An arginine on a loop of human RNA-binding protein 26 (RBM26) is the landmark of this site, with side chains from both halves of an antibody Fv gathered around it. All the structures and binding outcomes here are computed, and none has been measured.

Target: TKLELRKVPPELNNISKLNEHFSRFGTLVNLQVAYNGDPEGALIQFATYEEAKKAISSTEAVLNNRFIKVYWHRE

Starting Fv: VH: QVQLQESGAGLVKPSETLSLTCGVAGGSFSGYWWSWIRQPPGKGLEWIGEIYHAGNVNYNPSLKSRVTISVDTSKSQFSLKLSSVTAADTAVYYCARSPFFDQDTGWFDYWGQGTLVTVSS VL: DIQMTQSPSILSASVGDRVTITCRASQSISSVLAWYQQKPGKAPTLVIYDASSLESGVPSRFSGTESGTEFTLTISSLQPDDFATYYCQQYFRYPETFGQGTKLEIK

Backbone model:
């Protein structure tokens, strides 16, 4: 249910911007900026797997930046 | 087989607006990022900006104040307007496609043949 | 902006030679680099993407490698069709940028 973002420009790496983009795919239950000490990293957790899958499968660029990367979070 | 073709006026007067259109044939227009790239004669390549079929744009900061890129998805076309041109804007202008493949993107796999635009009085 | 610096500017070589062209990024860009070939009066054509992946239809004598911020295009045995100008391009961050080019000439 968790997605990890990489290469988020620091000026866009904030709760408001990330919530604005990702809430379209489902209910966010956790959202962390500067994840794991990376100022360009973020963690996005949805309530369900299907919502997370919808988000990572989207062909829409995150925050209008096609170089931002979205991965399944490994734990 | 995707084909891209630039069209527009080849001569533009200083201070006026350069205007080009890229027609896309032989493939899907939707789901790709479409770029304009220019090359002054005898020099290297400069990325101008890009557009997505839904109208999202990103511009090179060095040109952002003068650049407008637009799209007409129904015609599979996108366009470039560059305002207030000077001799420094004389270049061959290319349109190009960037694939998006599991977020693997950024290179240009198809290019138009290019069109020379000369800025001269 | 990420600057891409190519060397050499001009390379003279003979058919059959092994040649290398380098491109240095001004910062780490991982493997997100492409190489293009351009012949006079023509558009660039993609040779390599993601530093080492050969584009479909490109001869296997072309290869790409990386070490740190340095990227290398190698042609293992030059053919007449390979004389052209080569550009590298980073796509790690906006704006995307190109190297200044390396002209590969017949000796």

H: and L: mark the binder's heavy and light chains, target residues have no prefix, and numbering is sequential along each chain. At the start, the arginine, R66, lies against H:W33 and forms salt bridges with H:E50 and L:E96. Its neighbour F67 meets both CDR3 loops, while CDR-H2 reaches N64, CDR-H3 reaches K69 and CDR-L3 reaches K7.

## Variant 1

With H:N56Q + L:E96M, predicted association is strongly disfavored relative to the start, our working design. H:N56 hydrogen-bonds to N64, and L:E96 pairs with R66 while touching F67. The variant lengthens the amide and removes the charge, but it cannot be placed reliably, and either replacement could be responsible.

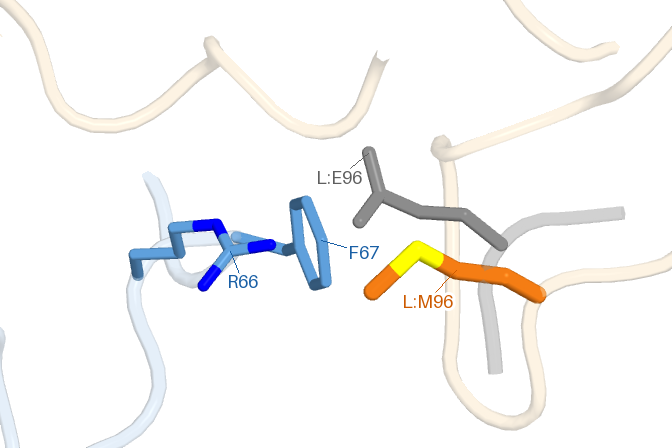
L:E96M near R66 and F67, with the old side chain gray, the new one orange and target residues blue. These views use one predicted model apiece and draw its polar contacts as dashes; the text follows the consensus of the predictions, so the two can differ.

## Variant 2

With H:Q103L + L:F92E, affinity is expected to decrease. L:E92 adds a salt bridge to K7, and H:D104 gains one to K69. However, H:L103 gives up the glutamine's contacts with K69 and V70, and H:T105 loses R66 and F67. This loosening of CDR-H3 probably outweighs the new charge pairs.

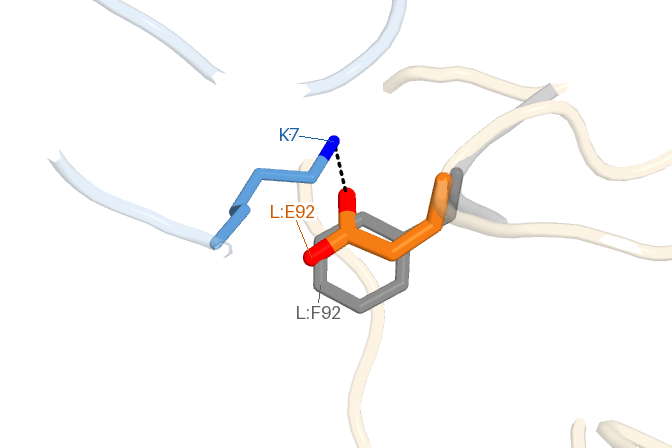
L:F92E beside target K7.

## Variant 3

Following H:V57H + L:E96F, the Fv is predicted to bind far less tightly. H:V57 bonds to N64 through its backbone, which histidine could in principle also do. Suspicion therefore falls on the bulky ring replacing an acid beside R66, though there is no trustworthy complex to confirm it.

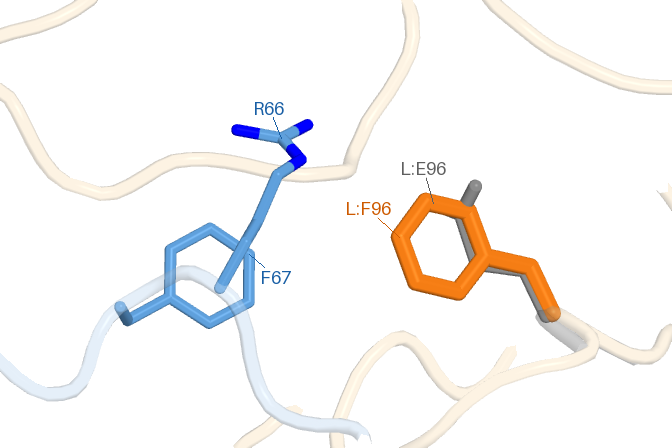
L:E96F near R66 and F67, with the old binder laid onto the new pose.

## Variant 4

For the binder carrying H:Q103W + L:E96L, modelled association is slightly favored. The tryptophan keeps contact with K69 and V70, extends to I56 and V62, and hydrogen-bonds to the backbone of I56 instead of V70. An indole suits such a nonpolar patch with an available carbonyl. L:L96 forfeits the R66 salt bridge but stays against F67, and H:Y52 gains a bond to the T59 backbone. The replacements share the credit, and both enter the working design.

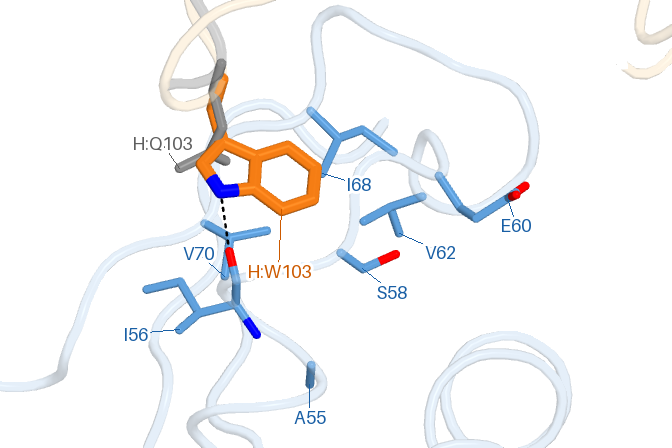
H:Q103W among target residues including I56, V62, I68 and V70.

## Variant 5

With H:W33H + H:W103Q, computed affinity stays about the same. Histidine still lies against R66, but the glutamine retains only K69. The pose shifts: H:F101 and the H:T105 backbone gain contacts with R66, while H:S98 and H:Y52 lose their hydrogen bonds. These exchanges may offset one another, and the working design is unchanged.

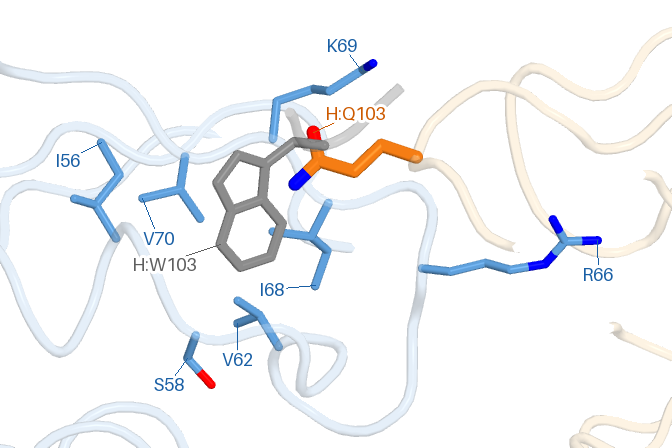
H:W103Q with target residues including I56, V62, K69 and V70.

## Variant 6

Following H:W33H + H:E50H, predicted binding is much weaker, and no dependable complex emerges. Both original residues flank R66. Since H:H33 is tolerated in variant 5, the likelier cause is losing H:E50, the arginine's remaining salt-bridge partner.

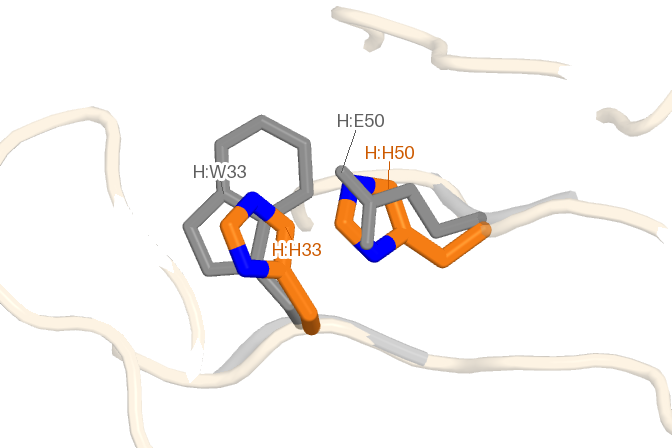
H:W33H + H:E50H, with the old binder laid onto the new pose.

## Variant 7

With L:L96Y alone, modelled association is strongly disfavored. Leucine rests against F67, whereas the tyrosine variant has no well-defined placement. Together with variant 3, this suggests too little room for an aromatic ring.

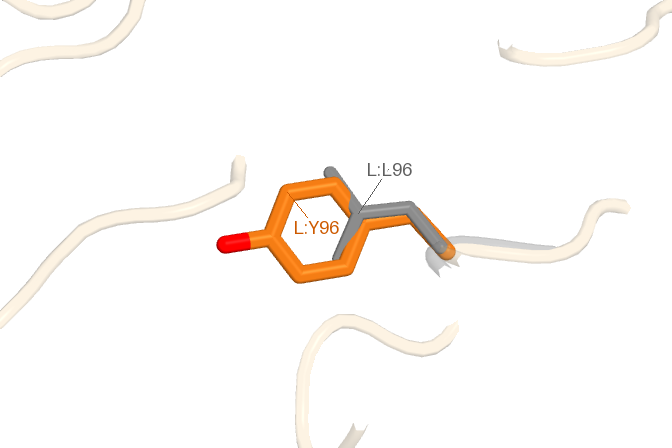
L:L96Y, with the old binder superposed on the new pose.

## Variant 8

With H:W33Y + H:V57T, affinity is expected to increase. Tyrosine lies against R66 as tryptophan does, and threonine keeps the backbone bond to N64. An aromatic face suits arginine in either case, so the contacts do not explain the gain. Both replacements join the working design.

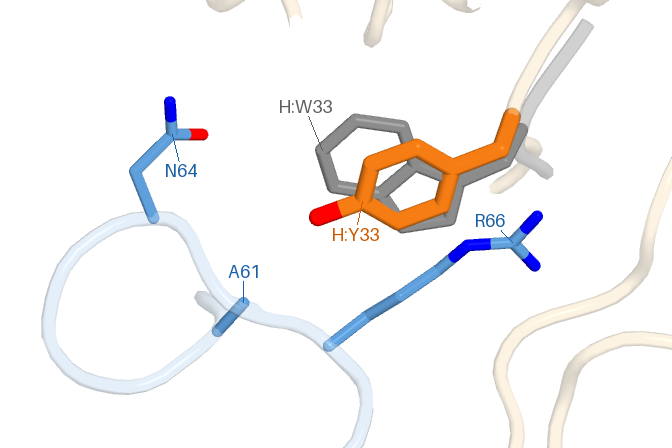
H:W33Y near A61, N64 and R66.

## Variant 9

Following L:Y94E, the Fv is predicted to bind far less tightly. Tyrosine spans N65 and F67, but glutamate keeps only F67. New bonds from H:N58 to N64 and H:D104 to K69 do not compensate. The cost probably comes from trading a broad ring for a charge beside a nonpolar side chain.

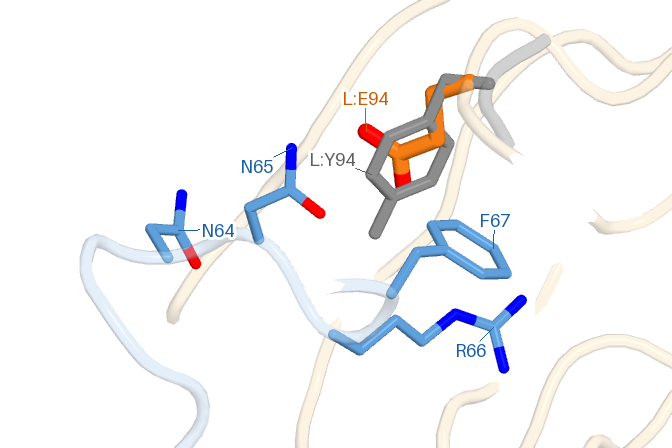
L:Y94E beside the target loop from N64 to F67.

## Variant 10

For the binder carrying H:T57V + L:L96K, computed association is strongly disfavored, and the pose is uncertain. Earlier designs accommodate H:V57 with the same backbone bond to N64, which points to the lysine. It would replace a nonpolar partner of F67 with a positive charge close to R66.

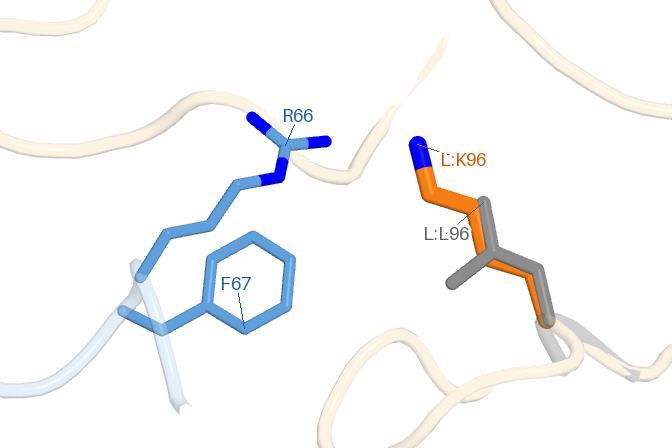
L:L96K near R66 and F67, with the old binder laid onto the new pose.

## Variant 11

With L:V32F, predicted affinity increases. Valine in CDR-L1 makes no lasting contact, whereas phenylalanine reaches K7 and K69, plausibly lying along their hydrocarbon stems. H:N56 also regains its hold on N64. Here the gain traces to a single replacement, which the working design keeps.

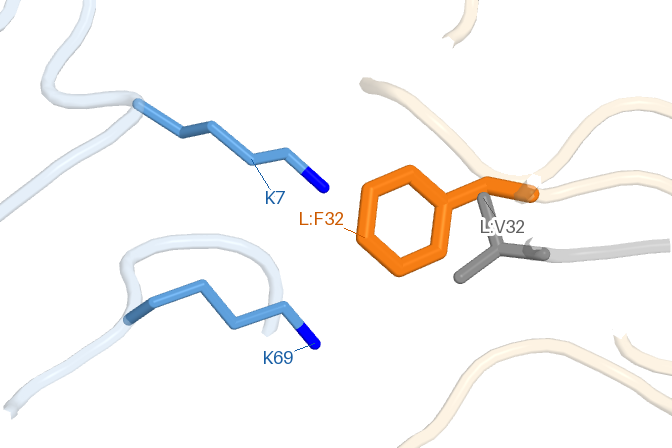
L:V32F with target K7 and K69.

## Variant 12

Following H:S98E + H:F100D + L:R93H, modelled binding is far weaker. In the working design, H:S98 hydrogen-bonds to R66, H:F100 covers A61 and R66, and L:R93 pairs with E40. Extra acids near an arginine can look attractive, but these may repel H:E50, and one removes an aromatic surface. Without a credible complex, the causes remain entangled.

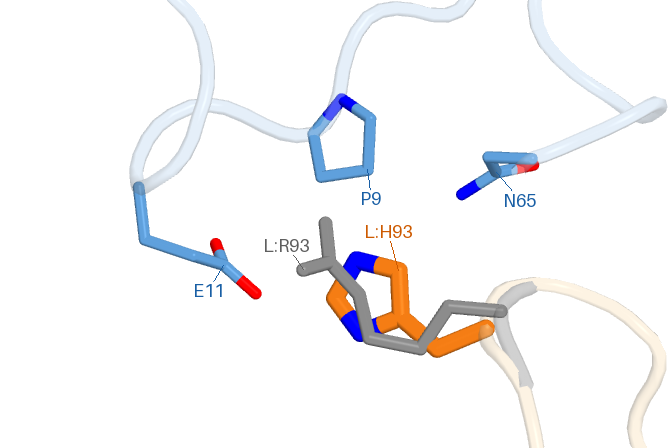
L:R93H with P9, E11 and N65, the old binder superposed on the new pose.

## Variant 13

With H:A54S + H:N56S + L:F92D, predicted association is favored over the working design. L:D92 keeps the backbone bond to K7 and exchanges nonpolar contact for a salt bridge. H:S54 only grazes E60, H:S56 largely withdraws from N64, and L:R93 loses E40. The new charge pair may help, but it is not isolated, and a similar one does not rescue variant 2. All three replacements are carried forward.

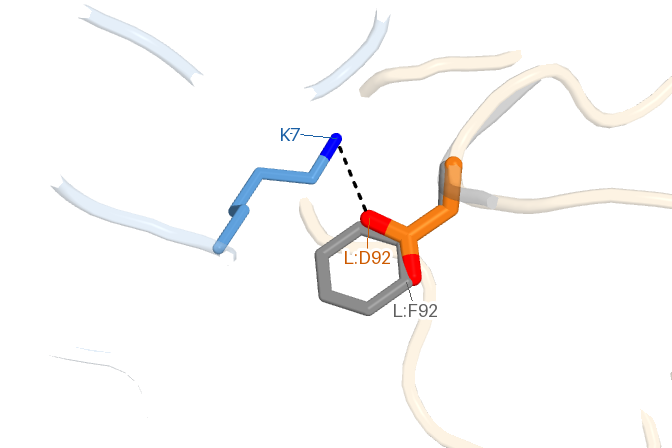
L:F92D beside target K7.

## Variant 14

With L:Y94N, affinity is expected to fall sharply, and the Fv has no reliable placement. Asparagine is neutral, so charge cannot explain both losses at this position. More likely, neither smaller side chain can cover N65 and F67 as tyrosine does.

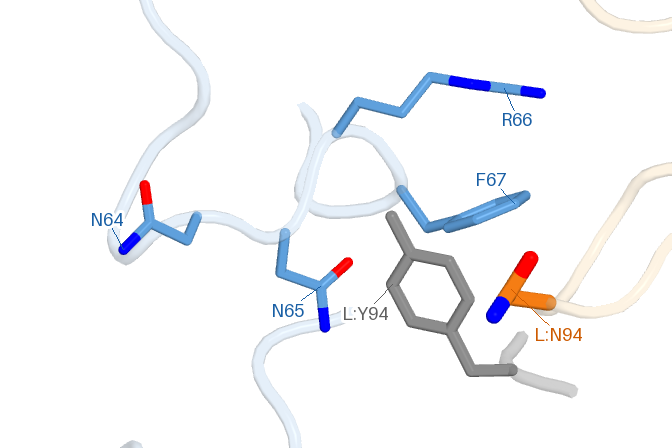
L:Y94N near N64, N65, R66 and F67.

## What RBM26 asks of a binder

Variant 13 is the best overall, with far better predicted binding than the start. It carries H:W33Y + H:A54S + H:N56S + H:V57T + H:Q103W + L:V32F + L:F92D + L:E96L.

Final Fv: VH: QVQLQESGAGLVKPSETLSLTCGVAGGSFSGYYWSWIRQPPGKGLEWIGEIYHSGSTNYNPSLKSRVTISVDTSKSQFSLKLSSVTAADTAVYYCARSPFFDWDTGWFDYWGQGTLVTVSS VL: DIQMTQSPSILSASVGDRVTITCRASQSISSFLAWYQQKPGKAPTLVIYDASSLESGVPSRFSGTESGTEFTLTISSLQPDDFATYYCQQYDRYPLTFGQGTKLEIK

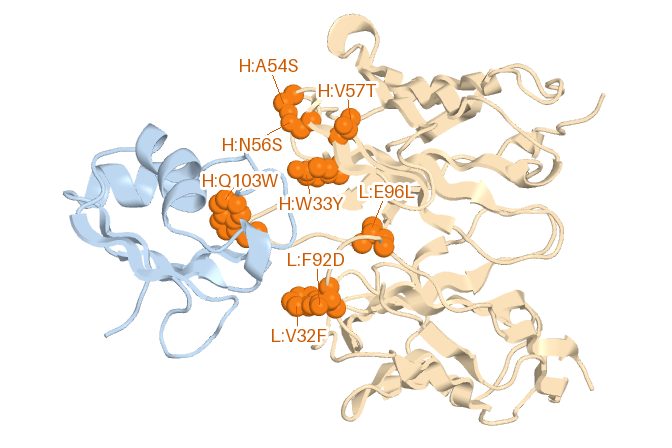
The final complex, with the target pale blue, the binder pale orange and side chains that differ from the start as orange spheres.

The predictions favor enclosing R66 with an acid at H:50, aromatic faces at H:33 and H:100, and small hydroxyl side chains at H:98 and H:105. Next door, F67 is best served by tyrosine at L:94 and leucine at L:96.

Around that core, they favor phenylalanine at L:32 against K7 and K69. Aspartate at L:92 for K7 and tryptophan at H:103 for the I56, V62 and V70 patch also fit, though both improve the design only in combination, and glutamine at H:103 holds level alongside H:H33. CDR-H2 secures the edge with hydrogen bonds to T59 and N64.

They argue against aromatic or positive side chains at L:96, smaller polar ones at L:94 and, on the less direct evidence of combined replacements, removing the acid at H:50 or crowding more acids into CDR-H3 beside R66.